User: The target is an adhesin from Desulfobacterales.

Target sequence: MINVSKPAQEQVRMYFEGKEIAPIRIFLNSGGCGGPSLAMALDEKKDTDDVFTFDDIEYVIDKDLLEKAGPVDIDFEGTGFRLESGLKPTGGCTGCSGGTCGS

Starting antibody Fv, with heavy (HC) and light (LC) chains each numbered sequentially: VH: EVQLVESGGGLVQPGGSLRLSCAASGFTFSYYDMNWVRQAPGKGLEWVSYINRAGNTIYYADSVKGRFTISRDNAKNSLYLQMNSLRAEDTAVYYCARFQEIFIFGVLADLLDYWGQGTLVTVSS VL: DIVMTQSPLSLPVTPGEPASISCRSSQSLVLGNGYSYLDWYLQKPGQSPQLLIYLTSFRASGVPDRFSGSGSGTDFTLKISRVEAEDVGVYYCMQNIELPTFGQGTRLEIK

Predicted complex (target, then binder):
Amino acid sequence: MINVSKPAQEQVRMYFEGKEIAPIRIFLNSGGCGGPSLAMALDEKKDTDDVFTFDDIEYVIDKDLLEKAGPVDIDFEGTGFRLESGLKPTGGCTGCSGGTCGS
Amino acid sequence: EVQLVESGGGLVQPGGSLRLSCAASGFTFSYYDMNWVRQAPGKGLEWVSYINRAGNTIYYADSVKGRFTISRDNAKNSLYLQMNSLRAEDTAVYYCARFQEIFIFGVLADLLDYWGQGTLVTVSS
Amino acid sequence: DIVMTQSPLSLPVTPGEPASISCRSSQSLVLGNGYSYLDWYLQKPGQSPQLLIYLTSFRASGVPDRFSGSGSGTDFTLKISRVEAEDVGVYYCMQNIELPTFGQGTRLEIK
Repeated sequence: MINVSKPAQEQVRMYFEGKEIAPIRIFLNSGGCGGPSLAMALDEKKDTDDVFTFDDIEYVIDKDLLEKAGPVDIDFEGTGFRLESGLKPTGGCTGCSGGTCGS
Repeated sequence: EVQLVESGGGLVQPGGSLRLSCAASGFTFSYYDMNWVRQAPGKGLEWVSYINRAGNTIYYADSVKGRFTISRDNAKNSLYLQMNSLRAEDTAVYYCARFQEIFIFGVLADLLDYWGQGTLVTVSS
Repeated sequence: DIVMTQSPLSLPVTPGEPASISCRSSQSLVLGNGYSYLDWYLQKPGQSPQLLIYLTSFRASGVPDRFSGSGSGTDFTLKISRVEAEDVGVYYCMQNIELPTFGQGTRLEIK
């Protein structure tokens, strides 16, 4: 249901270098250009989560969210993570960096 | 439910010392970087100090450098602020606040997502 | 130090009407990815601050969609499309591209 590409796994490993490893939550944030989008944050595992392990790092996501969004693909290209899913809003705004998308 | 509870505030004379504590519950304290933020009565917010989750990276606002010491004890789920050489301008409500890191579109952002209720420090002659 | 300047400092609003708060930074808050490191906090009367908006335009968990943020670089705006009585308090912008600094606050009041 969740795939984490090899480049993305490497970036997450580098993020945790020298730090205590914690679960990474995939969640739906509000606002931003193009409406709701998936993001990642540190969080604790909860009873309401599905748990996926890549490179000994746990990725957690609310079961209901995964059912709506799945499958989720996490990749890293250039300087950033890309989270792709089955959620309808995919973000059509390319001007967020120019100050007109979130204005 | 995330809770942060500050204590140790009170009345102190200029040049005195206080130690503030922040007790964390409802989350794994060792996963999060922590901050102190203060607010003088009737005034705005001022960031004071930061400590990373390992306790080995620490920053201070210039206004408190050399006088305040932040520390944490992850086994006790506690954050501390030792305040020495207190001045009248240090009078404020002191909040502890959690940093939540967010990964979005190749951006790493740190957010003060939960704050305690604050503890009042009054420095007056 | 990055100085954050808010306007207005006091904002009386009729319930049900829109509100707009400006925040300006003394330096660009944009990194190479194009995102601006500007957050908004609300301190309701007698309460500690709470996060509203992060990275200019993303709403924190539980924040109603009547709150929206916009801007880029040095000029930012928080909008409330329809003010409710529970929105009363002091709004702070904060830069987090380096060690945090806050704006001086905008007091929103019902008139």

Reply: All structures and outcomes here are computed predictions, with no experimental confirmation.

User: What does HC Ala54 to Val do? This CDR-H2 alanine has no stable contact with the target.

Reply: It is predicted to be neutral. Valine only grazes target Gly18 and Lys19, probably too lightly to matter, so the parent sequence stays.

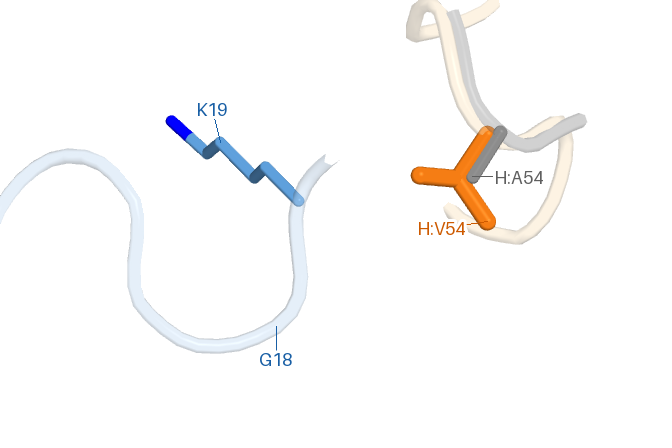
HC Ala54 to Val near target Gly18 and Lys19, with the old side chain gray, the new one orange and target residues blue. In every panel, a dashed line is a polar contact in that particular model; the text counts only contacts that most of the models share.

User: What about HC Arg53 to Phe, LC Gly34 to Ala and LC Tyr54 to Phe? HC Arg53 rests against target Lys19 and hydrogen-bonds to the Glu20 backbone. LC Gly34 brushes target Ser97, and LC Tyr54 brushes target Phe27 and Asn29.

Reply: This design is less likely to bind, by the model. It has no reliable placement on the target, so the responsible mutation is unclear.

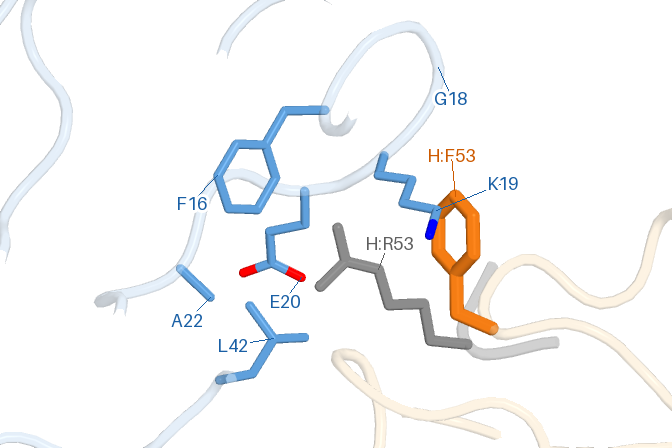
HC Arg53 to Phe, with target Lys19, Glu20 and neighbors.

User: And HC Tyr31 to Ala? This CDR-H1 ring lies against target Glu20, Ala22, Pro23 and Glu44.

Reply: It is predicted to impair binding, and the complex becomes uncertain. A methyl group presumably cannot cover the broad patch that the ring spans.

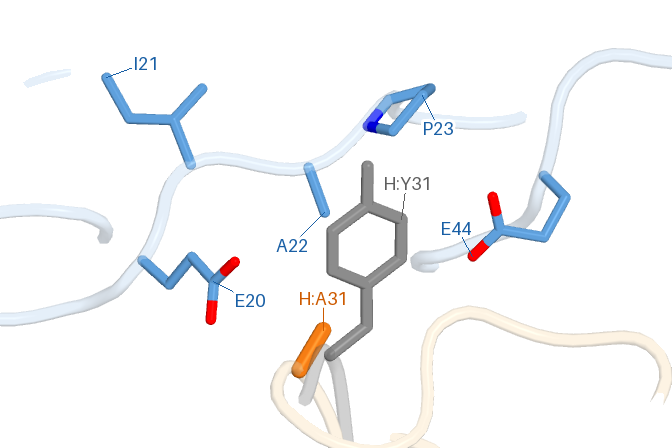
HC Tyr31 to Ala, with target Glu20, Ala22, Pro23 and Glu44.

User: Next are HC Arg53 to Lys, HC Gln100 to Ile and HC Phe103 to Leu. Arg53 meets target Lys19 and Glu20. In CDR-H3, Gln100 hydrogen-bonds to the target Leu42 backbone, while Phe103 nestles against target Tyr15, Met40 and Phe81 and pairs backbones with Met40.

Reply: The calculation disfavors them and gives no dependable pose. Isoleucine lacks a hydrogen-bonding side chain and leucine offers less surface than phenylalanine, but either explanation is a guess.

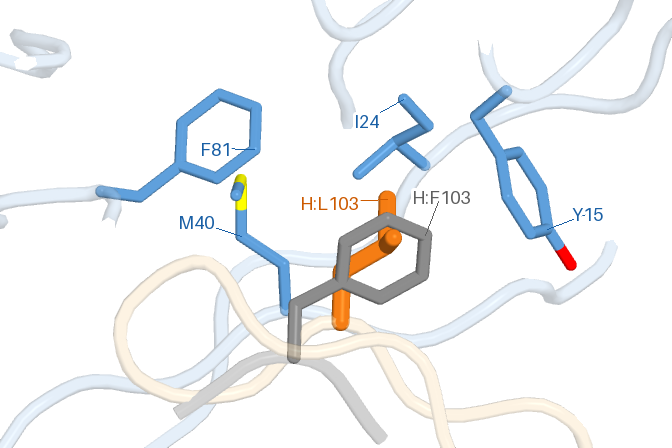
HC Phe103 to Leu, with target Tyr15, Ile24, Met40 and Phe81.

User: How about HC Phe27 to Trp, HC Tyr31 to Ile and HC Arg53 to Leu? Phe27 skims target Glu44, Tyr31 covers the patch around target Pro23, and Arg53 contacts target Lys19 and Glu20.

Reply: These are expected to hurt. The binding arrangement is unresolved, though losing the ring at HC 31 would fit the alanine result.

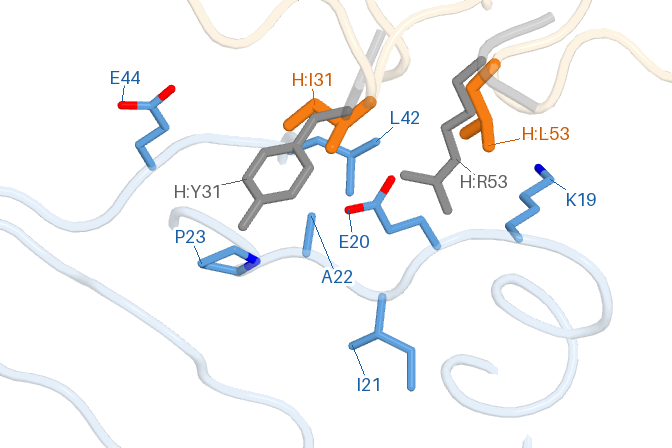
HC Tyr31 to Ile and HC Arg53 to Leu, with target Lys19 through Pro23, Leu42 and Glu44.

User: What of HC Thr28 to Asp? The threonine sits against target Glu44 and hydrogen-bonds to it through both backbone and side chain.

Reply: It is predicted to be deleterious, with no trustworthy pose. Aspartate probably repels the glutamate, and it has no hydroxyl to donate a hydrogen bond.

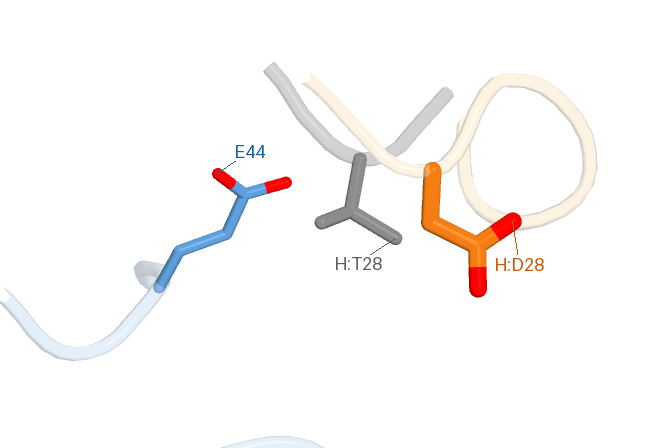
HC Thr28 to Asp beside target Glu44.

User: And HC Arg53 to Gln alone, where arginine touches target Lys19 and bonds to the Glu20 backbone?

Reply: This is predicted to improve binding and becomes the parent sequence. Glutamine keeps the Lys19 contact but not the hydrogen bond. HC Thr28 also loses its packing on target Glu44, and HC Tyr32 its bond to target Leu42, so contacts do not explain the gain. Removing a positive charge beside lysine may help, although the earlier uncharged replacements, both hydrophobic, came in disfavored combinations.

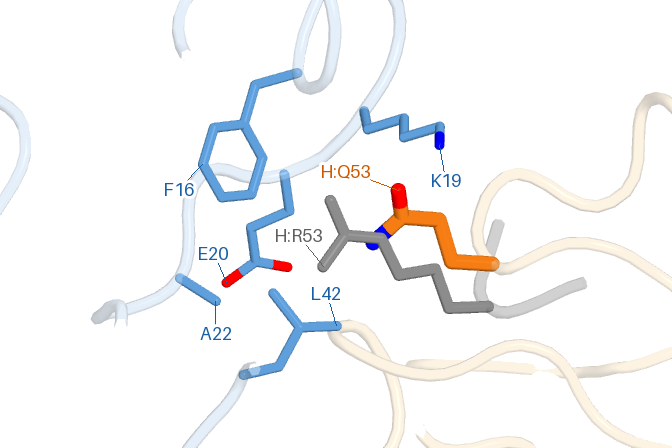
HC Arg53 to Gln, with target Lys19, Glu20 and neighbors.

User: What happens with LC Asn33 to Tyr? This CDR-L1 asparagine just reaches target Gly98.

Reply: The predicted effect is neutral, and the parent sequence stands. Tyrosine finds no lasting partner, and HC Ile104 loses contact with target Ala39 at little apparent cost.

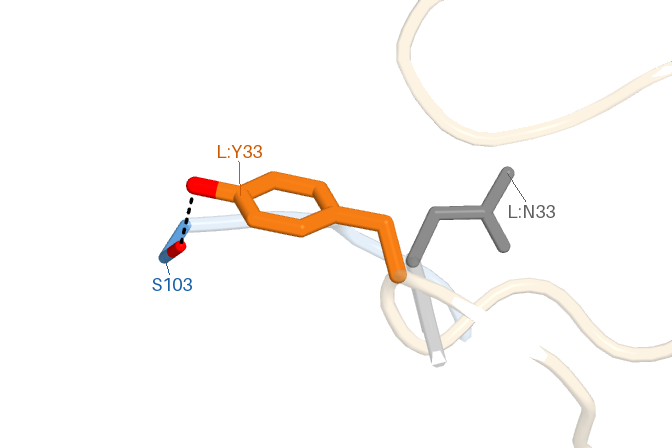
LC Asn33 to Tyr near target Ser103.

User: Consider HC Tyr31 to Val, HC Tyr32 to Phe and LC Asn33 to Phe. HC Tyr31 spans target Glu20, Ala22, Pro23 and Glu44, HC Tyr32 leans on target Leu42, and LC Asn33 grazes target Gly98.

Reply: This design is much less likely to bind, by the model. HC Phe32 keeps the Leu42 contact and LC Phe33 reaches target Thr79, but HC Val31 covers only Glu20 and Ala22. That shrunken footprint is a plausible cause.

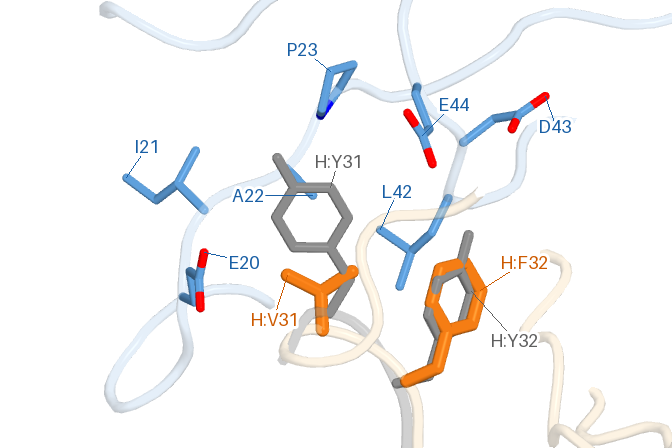
HC Tyr31 to Val and HC Tyr32 to Phe, with target Glu20 through Pro23 and Leu42 through Glu44.

User: What about HC Tyr31 to Trp, HC Asp110 to Ser and HC Leu112 to Phe? Tyr31 covers that same patch, while the two CDR-H3 residues have no regular target contact.

Reply: The calculation favors this design, making it the parent sequence. Trp31 keeps the whole patch and adds a hydrogen bond to target Glu20, suiting a broad ring with an NH donor. Ser110 and Phe112 stay off the target but could shape the loop, so tryptophan cannot take sole credit.

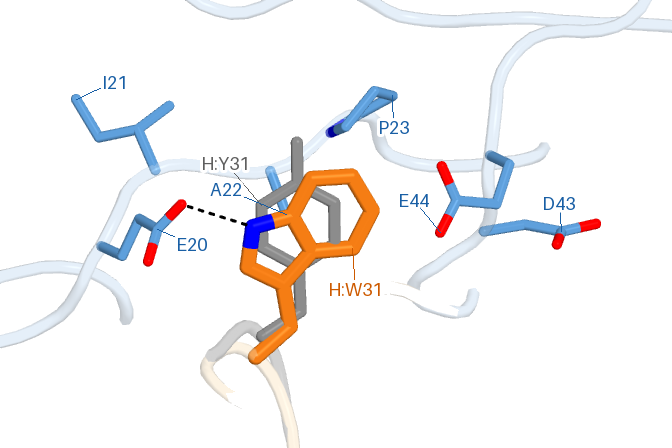
HC Tyr31 to Trp, with target Glu20 through Pro23, Asp43 and Glu44.

User: Now take HC Phe27 to Val, HC Tyr32 to Leu and HC Leu108 to Val. Phe27 skims target Glu44, Tyr32 now both touches target Leu42 and bonds to its backbone, and Leu108 rests on target Tyr15.

Reply: They are predicted to be strongly deleterious. Val27 still skims Glu44, but Leu32 and Val108 disengage, perhaps being too short. Contacts that LC Gly34 and Tyr35 make with target Gly99 in the parent also disappear.

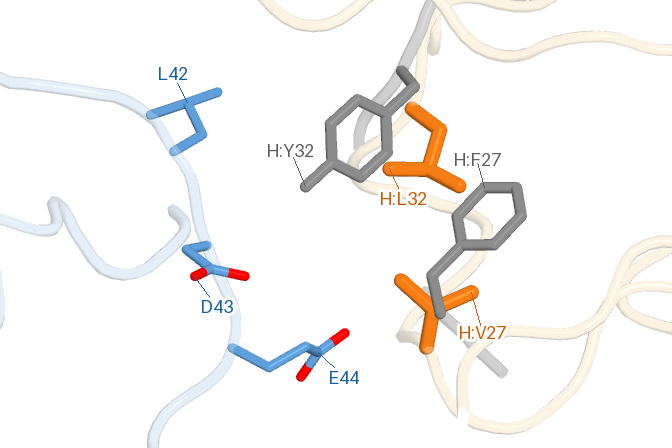
HC Tyr32 to Leu and HC Phe27 to Val, with target Leu42, Asp43 and Glu44.

User: How does LC Asn33 to Tyr fare in this parent, where the asparagine has no persistent contact?

Reply: It is expected neither to help nor to hurt, and is not kept. Tyrosine stays unengaged, and LC Gly34 and Tyr35 release target Gly99, suggesting those contacts matter little.

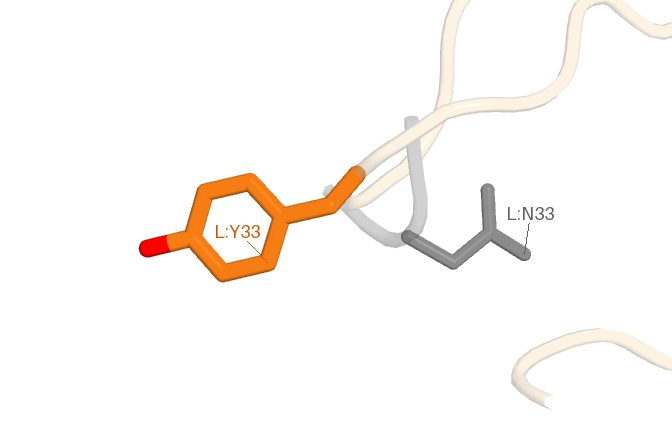
LC Asn33 to Tyr, with no target residue close enough to draw.

User: And HC Tyr32 to Val, LC Gly34 to Val and LC Thr56 to Val? HC Tyr32 holds target Leu42, LC Gly34 pairs backbones with target Gly99, and LC Thr56 brushes target Thr100.

Reply: Together they are predicted to impair binding. HC Val32 and LC Val56 lose contact, LC Val34 only grazes Thr100, and LC Tyr35 leaves Gly99. Since Gly99 seems dispensable, losing Leu42 is the likelier cause.

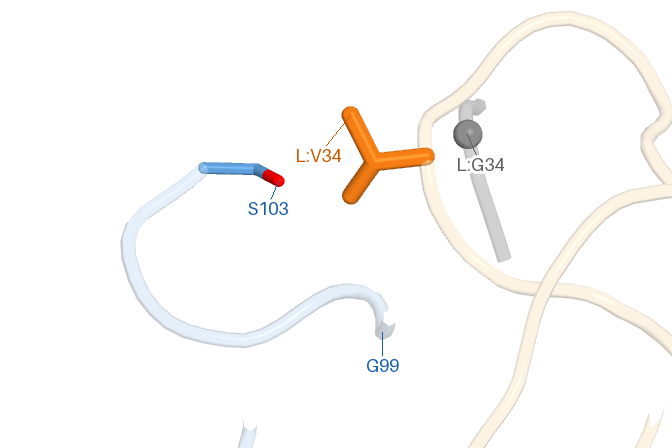
LC Gly34 to Val, with target Gly99 and Ser103.

User: What does LC Tyr35 to Asn do? The ring lies on target Gly99 and Thr100.

Reply: Binding is predicted to be about unchanged, so the parent sequence remains. Asparagine loses those contacts, and the LC Gly34 backbone bond goes too. This glycine-rich target tail may be too flexible to anchor a binder.

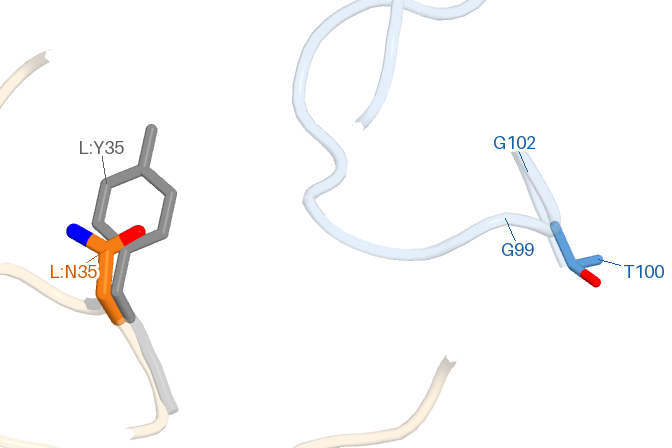
LC Tyr35 to Asn, with target Gly99, Thr100 and Gly102.

User: What about HC Phe105 to Leu? This CDR-H3 ring makes only glancing contact with target Ser37 and Phe81.

Reply: It is predicted to be beneficial and enters the parent sequence. HC Leu105 and Ile104 now pack against target Ser37, LC Tyr54 against target Asn29, and LC Arg59 against target Ser30. HC Glu101 loses its packing on target Tyr15, and the LC contacts with Gly99 go. The smaller side chain probably lets the loop seat closer to the target's strands.

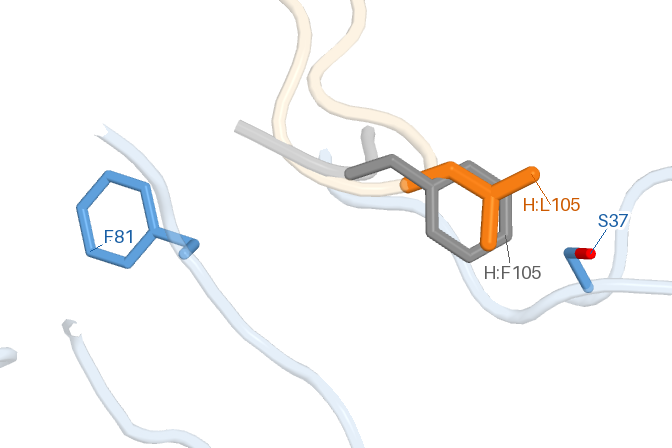
HC Phe105 to Leu, with target Ser37 and Phe81.

User: Next come HC Phe27 to His, HC Trp31 to Asn and LC Phe58 to Ser. HC Phe27 skims target Glu44, HC Trp31 covers the Pro23 patch and bonds to target Glu20, and LC Phe58 rests on target Gly32.

Reply: The calculation strongly disfavors them. The antibody shifts, losing the packing of HC Ile104 and Leu105 on target Ser37 and of LC Tyr54 on target Asn29. HC His27 still skims Glu44. HC Asn31 touches target Glu20 and Leu42 and bonds to the Glu20 backbone, while LC Ser58 bonds to Asn29. These polar contacts apparently cannot replace the lost aromatic surface.

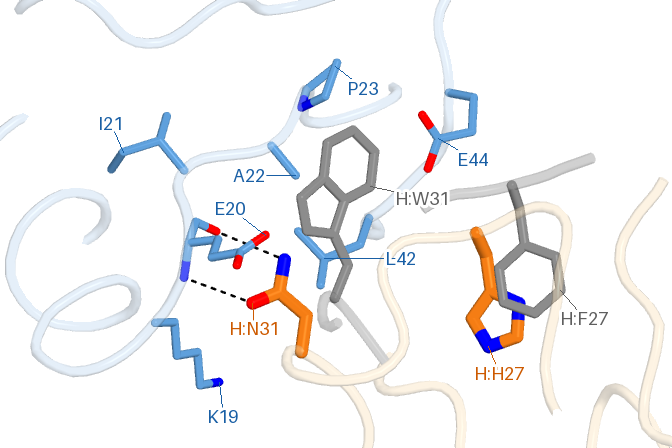
HC Trp31 to Asn and HC Phe27 to His, with target Lys19 through Pro23, Leu42 and Glu44.

User: And HC Asp33 to Gly, HC Leu111 to Val and LC Gly34 to Leu? None of these residues consistently touches the target in this parent.

Reply: This design is more likely to bind, by the model, and becomes the parent sequence. The new residues remain out of contact. HC Glu101 regains its packing on target Tyr15, while HC Ile102 and LC Arg59 lose theirs on target Phe27 and Ser30, respectively. The contacts leave the gain unexplained.

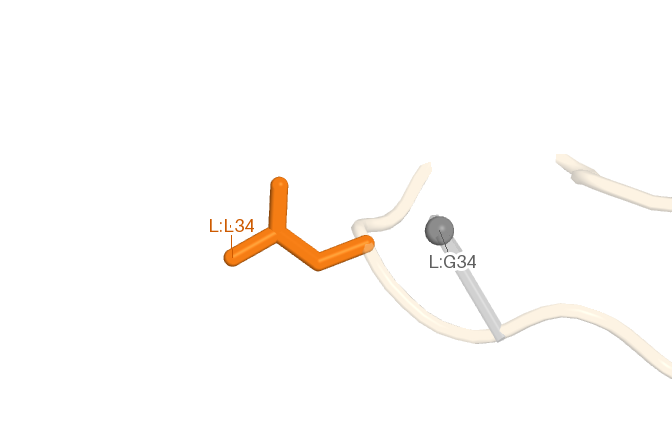
LC Gly34 to Leu, with no target residue close enough to draw.

User: Which design is best overall?

Reply: That last one, predicted to bind far better than the start, with a confidently modelled interface. It carries HC Trp31, Gly33, Gln53, Leu105, Ser110, Val111 and Phe112, plus LC Leu34.

Its sequence is: VH: EVQLVESGGGLVQPGGSLRLSCAASGFTFSWYGMNWVRQAPGKGLEWVSYINQAGNTIYYADSVKGRFTISRDNAKNSLYLQMNSLRAEDTAVYYCARFQEIFILGVLASVFDYWGQGTLVTVSS VL: DIVMTQSPLSLPVTPGEPASISCRSSQSLVLGNLYSYLDWYLQKPGQSPQLLIYLTSFRASGVPDRFSGSGSGTDFTLKISRVEAEDVGVYYCMQNIELPTFGQGTRLEIK

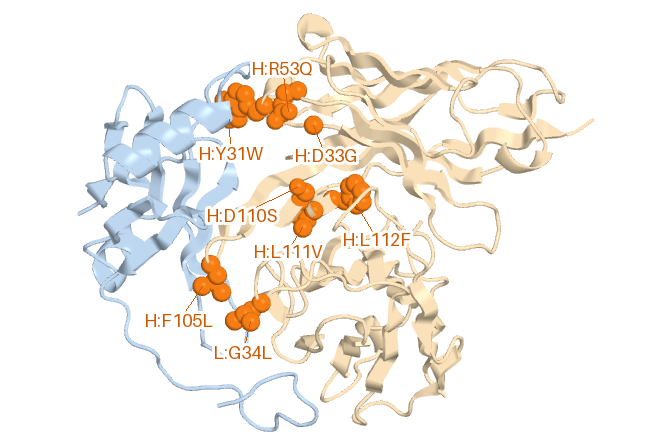
The final complex, with the target pale blue, the binder pale orange and side chains that differ from the start as orange spheres.

User: What does this target want from a binder?

Reply: The predictions favor a large aromatic at HC 31, covering target Glu20, Ala22, Pro23 and Glu44, with tryptophan adding a bond to Glu20. Around it, they favor small hydrogen-bond donors, HC Thr28 for target Glu44 and HC Ser30 for Glu20, and neutral, polar HC Gln53 beside target Lys19. HC Tyr32 and Gln100 supply hydrogen bonds to the target Leu42 backbone.

CDR-H3 provides the hydrophobic center. HC Phe103 sits against target Tyr15, Met40 and Phe81, HC Ile104 and Leu105 meet target Ser37, and leucine is preferred over phenylalanine at 105. HC Glu101 bonds to Tyr15, and HC Gly106 pairs backbones with Phe81. LC Tyr54 and Phe58 lay their rings on target Asn29, while LC Ser57 and Arg59 pair backbones with target Gly32 and Ser30. Many of these positions were never varied alone, so their roles rest mainly on the modelled structure.

The calculation argues against an acid at HC 28, a small or aliphatic residue at HC 31 and, less directly, losing the ring at HC 32. Contacts with the target's glycine-rich tail appear to offer little.